# Substitutions in a nanobody against a HIT domain-containing protein

An exposed phenylalanine marked the binding site on the target, a HIT domain-containing protein from Pseudomonadota. It lay on a helix among leucine, valine and glutamate side chains, with a short loop and the C-terminus nearby.

Target sequence: MNGFVLDPRLENDSTSIMVTGLCDLRLSRDARWPWLILVPRRAGITEIFELTPLDQVLLAFETELTATALNQITGAAKINIGALGNIVRQLHVHVIARFEGDANWPGPVWGFGRAEPYEDAKRDEFIAKLREALSS

Starting nanobody: QVQLVESGGGMVQPGGSLRLSCAASGFTFSKALMSWVRRAPGKGPEWVSTISRNGNSKNYADSVKGRFTISRDNAKNTLYLQMNSLKPEDTALYYCAAFHFTLPDPHWGQGTQVTVSS

Computed backbone of the complex, before any changes:
Amino acid sequence: MNGFVLDPRLENDSTSIMVTGLCDLRLSRDARWPWLILVPRRAGITEIFELTPLDQVLLAFETELTATALNQITGAAKINIGALGNIVRQLHVHVIARFEGDANWPGPVWGFGRAEPYEDAKRDEFIAKLREALSS
Amino acid sequence: QVQLVESGGGMVQPGGSLRLSCAASGFTFSKALMSWVRRAPGKGPEWVSTISRNGNSKNYADSVKGRFTISRDNAKNTLYLQMNSLKPEDTALYYCAAFHFTLPDPHWGQGTQVTVSS
């Protein structure tokens, strides 16, 4: 808890949705995919296995709830989940809604093309839907 | 108005068994991740076991694996801990805890005392 600082690159590349029991839950600024990011609020953690056993279970729990809400709101063909940390070492878990024919389908979102920003009103509406679904 | 009420504690000899219950009210039990946590005299909290919302995934601390079984009955809003082959080091106040997605702290009960001694 104390000493947790969000990596500046995660802060720059995403907007806060809410703070969960374990995580800072964020929306990627890249509007090409509905792309959520869970960042466990534990200082100095870079790998899942560095979390306590309870926190590992909590991360799995919050990932499942996030993925379920995202799927329900978007009607995704598939949810992609992953943790890549070669550049941003702070542990974070991506939860991404994918549709057939979306950008780079069937390939992963990482490294593809250029980010496209949300319109502010659409971003805010999406965040509000997510907050409502996850708070109920 | 969230309430968690533990029961089933008591004094038991080493090798004995106890079954703890935790009755829940004031929230949607079936949406909560549920855990047992214990606090031995003079020590901080120690995680014991966690069970998923539907009961299909169960995790245990190494110190209790093979001896303790967590379970839940979502129709009765009740969490259980079956404790077998009890040891003196299991002596502690046992709490049930409910974890919700949007709460930074879990909900706690008052605890039920388990004492394992000759």
């Amino acid at each position: 808890m104390n000493g947790f600082v969000l990596d500046p690159r995660l802060e720059n590349d995403s907007t806060s949705i809410m703070v969960t029991g374990l995580c800072d839950l964020r929306l990627s600024r890249d509007a090409r995919w509905p792309w959520l990011i869970l960042v466990p609020r534990r200082a100095g953690i870079t790998e899942i296995f560095e979390l306590t056993p309870l926190d590992q279970v909590l991360l799995a729990f919050e990932t499942e709830l996030t993925a379920t809400a995202l799927n329900q709101i978007t009607g995704a063909a598939k949810i992609n989940i992953g943790a890549l940390g070669n550049i941003v070492r702070q542990l974070h878990v991506h939860v991404i809604a994918r549709f057939e024919g979306d950008a780079n389908w069937p390939g992963p979102v990482w490294g593809f093309g250029r980010a496209e920003p949300y319109e502010d009103a659409k971003r805010d509406e999406f965040i509000a839907k997510l907050r409502e679904a996850l708070s109920s | 108005q969230v309430q968690l009420v533990e029961s089933g504690g008591g004094m038991v000899q080493p090798g004995g068994s106890l079954r703890l219950s935790c009755a829940a009210s004031g929230f949607t039990f079936s949406k909560a991740l549920m855990s047992w946590v214990r606090r031995a005299p003079g020590k901080g909290p120690e995680w014991v076991s966690t069970i998923s919302r539907n009961g299909n995934s169960k995790n245990y601390a190494d110190s209790v694996k093979g001896r303790f079984t967590i379970s839940r009955d979502n129709a009765k809003n009740t969490l259980y801990l079956q404790m077998n082959s009890l040891k003196p080091e299991d002596t502690a106040l046992y709490y049930c805890a409910a974890f919700h997605f949007t709460l930074p702290d879990p909900h706690w009960g008052q605890g039920t005392q388990v004492t394992v001694s000759s």

All structures and effects here were predicted, and none was measured. Residues were numbered sequentially along each chain, not by an antibody scheme.

Initially, nanobody Leu33, Trp47, Thr50, Arg53, Asn59 and Phe99 covered the target helix from Pro53 to Leu65, including that phenylalanine, Phe61. Nanobody Phe101 reached between the helix and target Met18. Each variant carried substitutions in the nanobody and was compared with its parent, the best design so far.

1. Lys31→Pro, Leu33→Phe and Ser35→Asp were combined in CDR1. Leu33 had rested on target Val57, Leu58 and Phe61, while Lys31 had grazed Phe61 and Ser136, and Ser35 had grazed Leu54. Predicted affinity was lower, and no reliable binding pose emerged. Proline may have strained the loop, or aspartate placed a charge by a nonpolar surface, but the effects were not separated.

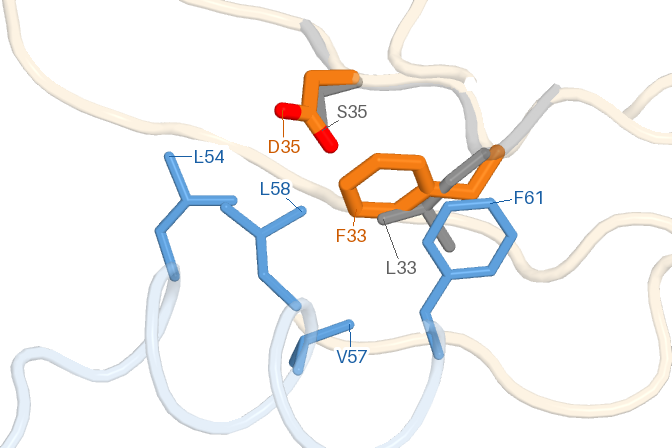
Leu33→Phe and Ser35→Asp laid onto the earlier pose near target Leu54, Val57, Leu58 and Phe61, with old side chains gray, new ones orange and target residues blue. The close-ups each come from a single predicted structure, whose polar contacts are dashed; only those that persist from model to model count as bonds in the text.

2. Phe101→Val replaced the CDR3 ring that contacted target Met18, Thr20, Glu62, Leu65 and Leu134, at a residue whose backbone hydrogen-bonded to that of target Gly21. The variant had lower predicted affinity. Its placement was uncertain, but valine was probably too short to fill this pocket.

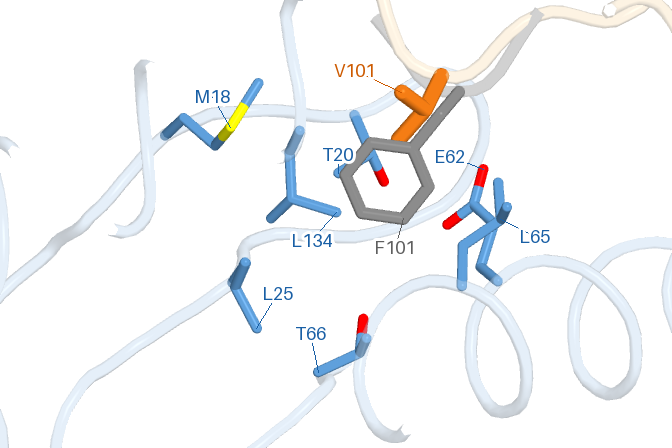
Phe101→Val among target Met18, Thr20, Glu62, Leu65 and Leu134.

3. Phe101→Lys exchanged the same pocket-bound ring for a long, positive side chain. Predicted affinity was lower, with no dependable pose. Although lysine could in principle pair with target Glu62, it likely suited the surrounding methionine and leucines poorly.

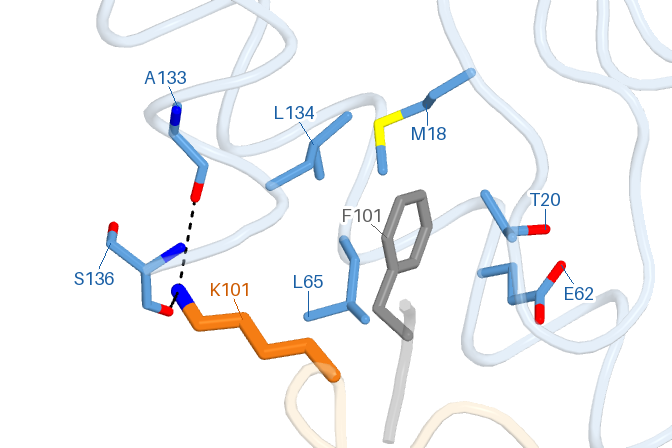
Phe101→Lys with target Met18, Thr20, Glu62, Leu65 and Leu134.

4. Leu33→Asp and Phe99→Asn altered CDR1 and CDR3 residues that together covered target Leu54, Val57, Leu58 and Phe61. The pair lowered predicted affinity, so the starting design remained the best so far. The complex could not be modelled confidently, plausibly because small polar groups matched this hydrophobic face badly.

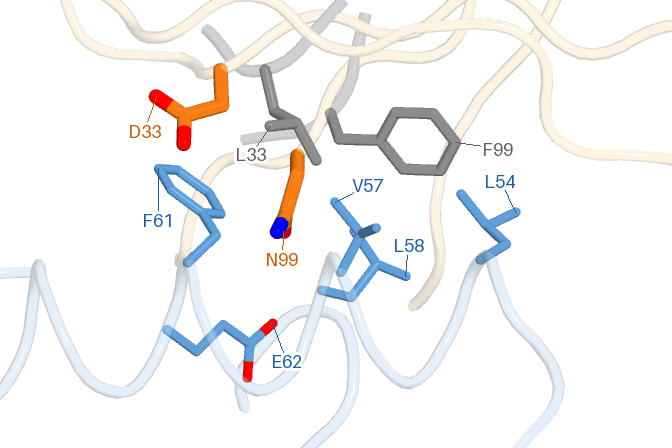
Leu33→Asp and Phe99→Asn beside target Leu54, Val57, Leu58 and Phe61.

5. Lys31→Tyr changed a CDR1 residue in marginal contact with target Phe61 and Ser136. Predicted affinity was higher, and the substitution was kept. Tyrosine only brushed Phe61, and nanobody Thr102 lost its packing against target Ser135, so the contacts did not explain the gain.

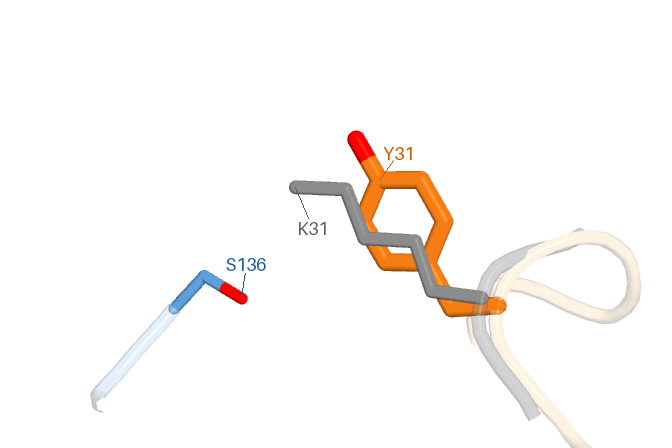
Lys31→Tyr near target Ser136.

6. Arg53→Ile, Phe101→Val and Leu103→His were made together. Arg53, in CDR2, had lain against target Phe61 and Leu65 and formed a salt bridge with Glu64. Phe101 had filled its pocket, and Leu103 had skimmed target Gly21. Predicted affinity was far lower, and the pose was unresolved. Valine at 101 had already been unfavorable alone, and the other changes may have added to the loss.

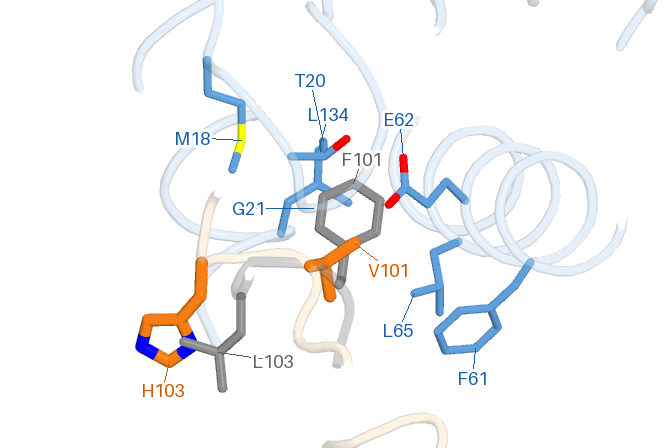
Phe101→Val and Leu103→His with target Met18, Thr20, Gly21, Leu65 and Leu134.

7. His100→Leu replaced a CDR3 residue that lightly touched target Phe61. With higher predicted affinity, this variant became the best design so far. Leucine's contact was equally slight, leaving the cause unclear, though a less polar neighbor may have suited the ring.

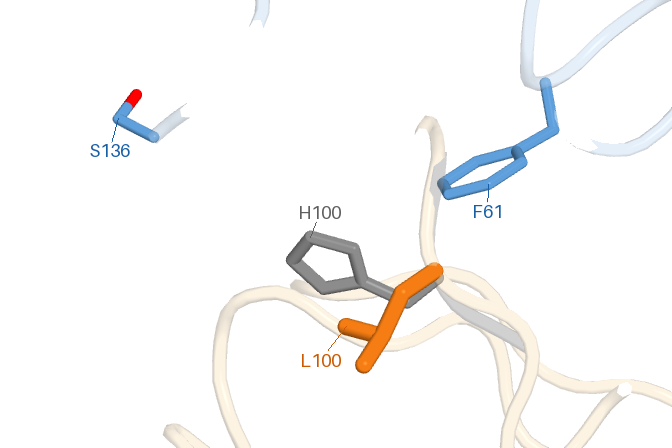
His100→Leu near target Phe61 and Ser136.

8. Arg53→Lys, Phe99→Arg and Phe101→Trp changed, respectively, the partner of target Glu64, the ring on target Leu54 and Leu58, and the pocket residue. The result was far lower predicted affinity and no trustworthy pose. A charge against the leucines, an oversized ring or the loss of Arg53 could each have contributed.

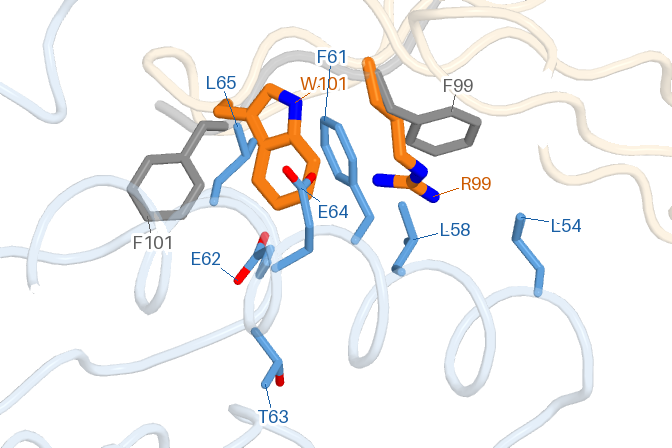
Phe99→Arg and Phe101→Trp laid onto the earlier pose beside target Leu54, Leu58, Phe61, Glu62 and Leu65.

9. Thr50→Ile altered a CDR2 residue seated against target Val57. Predicted affinity was lower. Isoleucine kept that contact, so no clear cause appeared; the position may have favored threonine's smaller size or its hydroxyl.

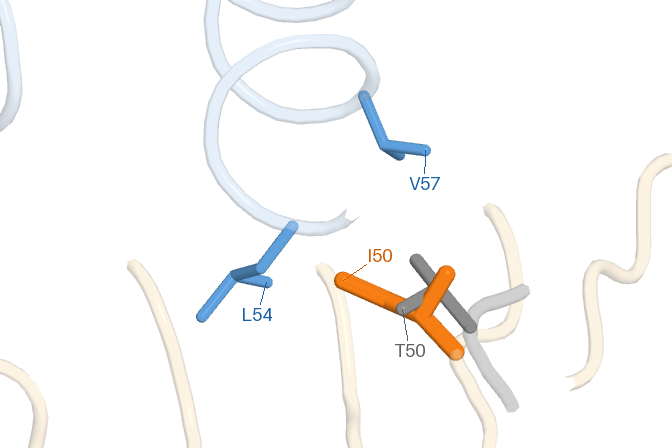
Thr50→Ile beside target Leu54 and Val57.

10. Pro104→Glu replaced a CDR3 residue that just reached target Gly21. Predicted affinity was essentially unchanged, and proline was retained. Glutamate formed a salt bridge with target Arg41, whose benefit was perhaps offset by desolvation or greater loop flexibility.

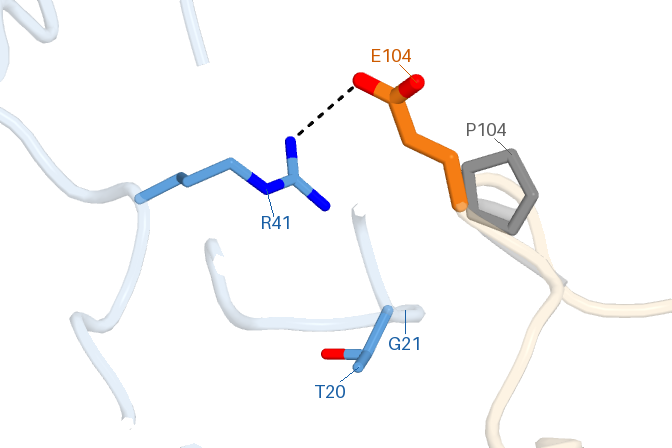
Pro104→Glu with target Thr20, Gly21 and Arg41.

11. Leu100→Trp and Thr102→Gln enlarged two CDR3 residues. The first had grazed target Phe61, and the second target Met18, Leu134 and Ser135. This variant's predicted affinity was far lower. Tryptophan made only glancing contacts with target Gly21 and Phe61, while glutamine packed against Ser135. These contacts did not account for the loss, though bulk on either side of Phe101 may have disturbed its fit.

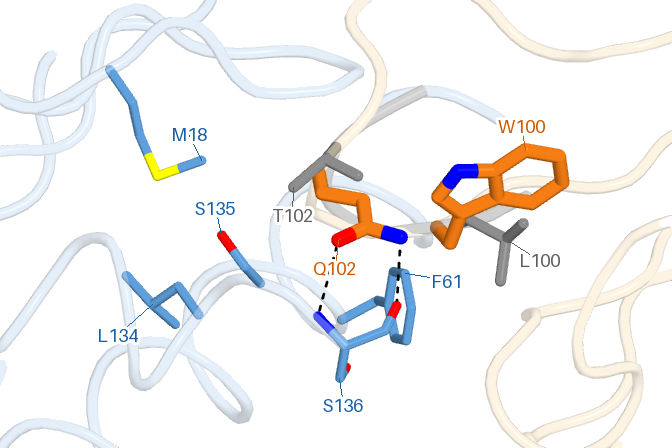
Leu100→Trp and Thr102→Gln near target Met18, Phe61, Leu134 and Ser135.

12. Ser57→Thr in CDR2 accompanied Pro104→Thr and Asp105→Glu in CDR3. Of the old residues, only Pro104 had a steady target contact, a faint one with Gly21. Predicted affinity was higher, and all three were carried forward. Thr104 lightly touched target Val19, Thr20, Gly21 and Arg41, while the other two made no persistent contact. This broader reach may have helped, but no substitution was tested alone.

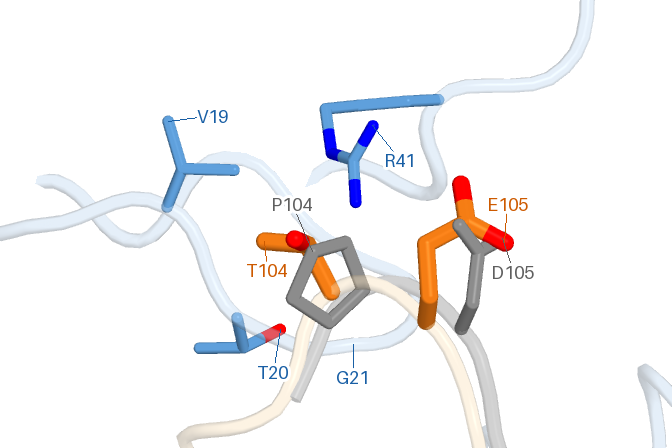
Pro104→Thr and Asp105→Glu near target Val19, Thr20, Gly21 and Arg41.

13. Arg53→Lys preserved the charge of the residue that contacted target Phe61, Glu64 and Leu65. Predicted affinity was far lower. Lysine still packed against Phe61 but lost both Leu65 and the Glu64 salt bridge, suggesting that arginine's reach and flat guanidinium group mattered beyond charge alone.

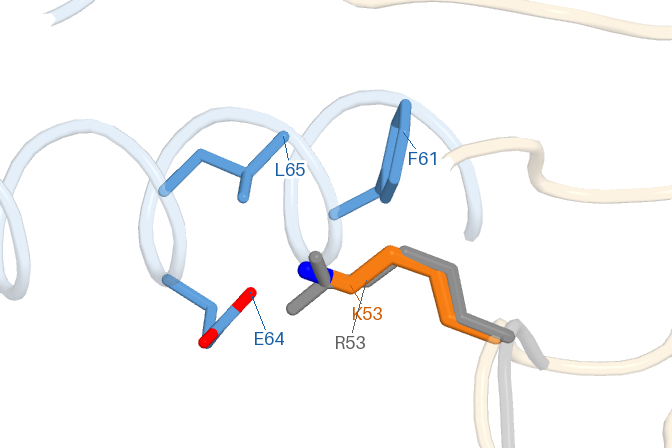
Arg53→Lys with target Phe61, Glu64 and Leu65.

14. Tyr31→Lys, a return to the starting residue, was paired with Leu103→Glu. Tyrosine had by then settled against target Ser136, and leucine had skimmed target Gly21. The pair gave higher predicted affinity and was kept. Lys31 brushed target Phe61, Ser135 and Ser136, and Glu103 brushed target Thr20 and Gly21. Because tyrosine had earlier outperformed lysine, glutamate was a plausible contributor, but it was not isolated and these weak contacts settled nothing.

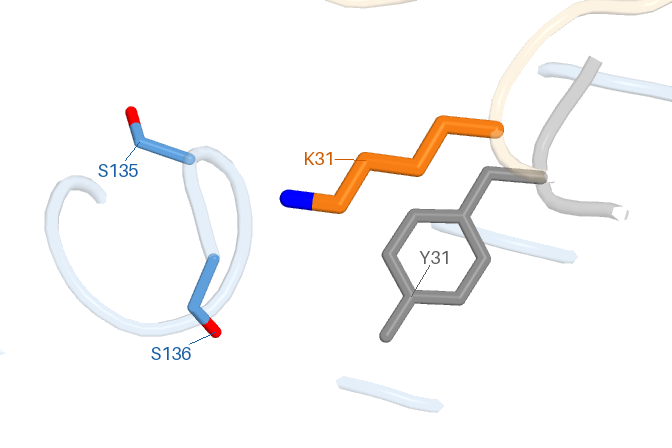
Tyr31→Lys near target Ser135 and Ser136.

15. Asn54→Asp and Asn56→Gly, at CDR2 positions without stable target contacts, were combined with Thr104→Val, at a residue now resting on target Val19. Predicted affinity stayed about the same, and the variant was set aside. Valine lightly touched target Val19, Thr20, Gly21 and Arg41, perhaps standing in for the similarly shaped threonine.

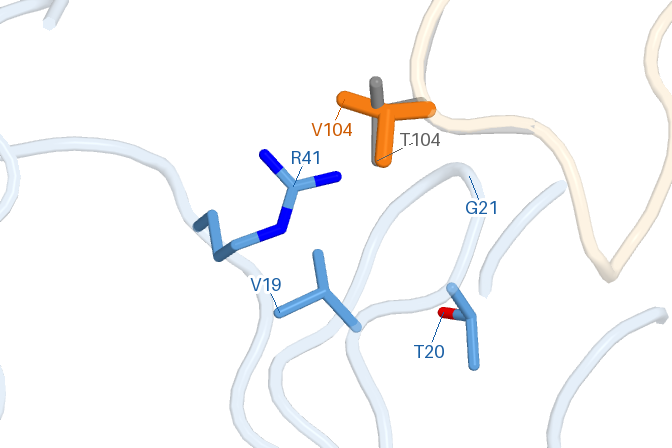
Thr104→Val with target Val19, Thr20, Gly21 and Arg41.

16. Leu33→Phe, made alone, enlarged the CDR1 residue lying on target Leu58 and Phe61. Predicted affinity was higher, and the substitution was adopted. The ring kept both contacts and added target Leu65. Nanobody Trp47 gained packing on target Val57, as did nanobody Thr50 and Ser52 on Phe61, while Arg53 lost its Phe61 packing and Glu64 salt bridge. Wider nonpolar coverage apparently outweighed those losses. The result of variant 1 therefore probably reflected its other substitutions or its different background.

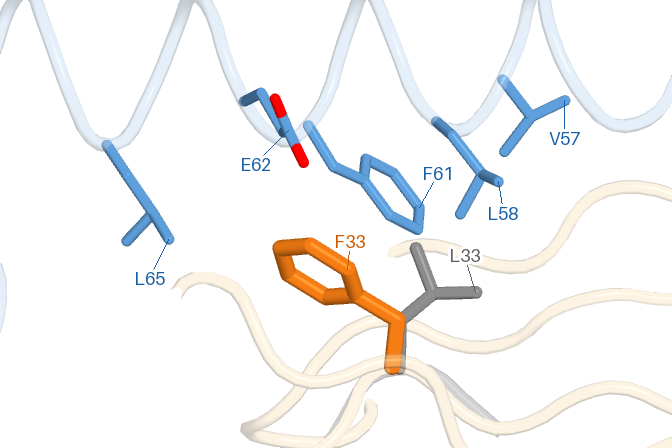
Leu33→Phe against target Val57, Leu58, Phe61, Glu62 and Leu65.

Variant 16 was the best design overall, with a confidently modelled interface and far higher predicted affinity than the start. It carried Leu33→Phe, Ser57→Thr, His100→Leu, Leu103→Glu, Pro104→Thr and Asp105→Glu.

Final nanobody: QVQLVESGGGMVQPGGSLRLSCAASGFTFSKAFMSWVRRAPGKGPEWVSTISRNGNTKNYADSVKGRFTISRDNAKNTLYLQMNSLKPEDTALYYCAAFLFTETEPHWGQGTQVTVSS

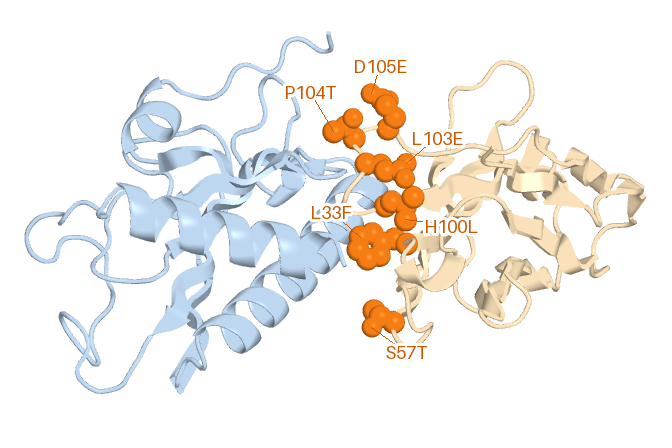
The final complex, with the target pale blue, the nanobody pale orange and side chains that differ from the start as orange spheres.

The predictions favored a binder that covered the target's hydrophobic helix with aromatic side chains: Phe33 on target Leu58, Phe61 and Leu65, Trp47 on Pro53, Leu54 and Val57, and Phe99 on Leu54 and Leu58. In the pocket by target Met18 and Leu134, they preferred phenylalanine at nanobody position 101 to valine or lysine. They also preferred threonine to isoleucine at 50, leucine to histidine at 100, and arginine to lysine at 53, although arginine's salt bridge appeared dispensable. The edge of CDR3, positions 103 to 105, accepted polar residues, but an added salt bridge to target Arg41 brought no clear gain. The combinations to avoid, by these predictions, were those that put charged or polar groups at 33 and 99, or added bulk at 100 to 102.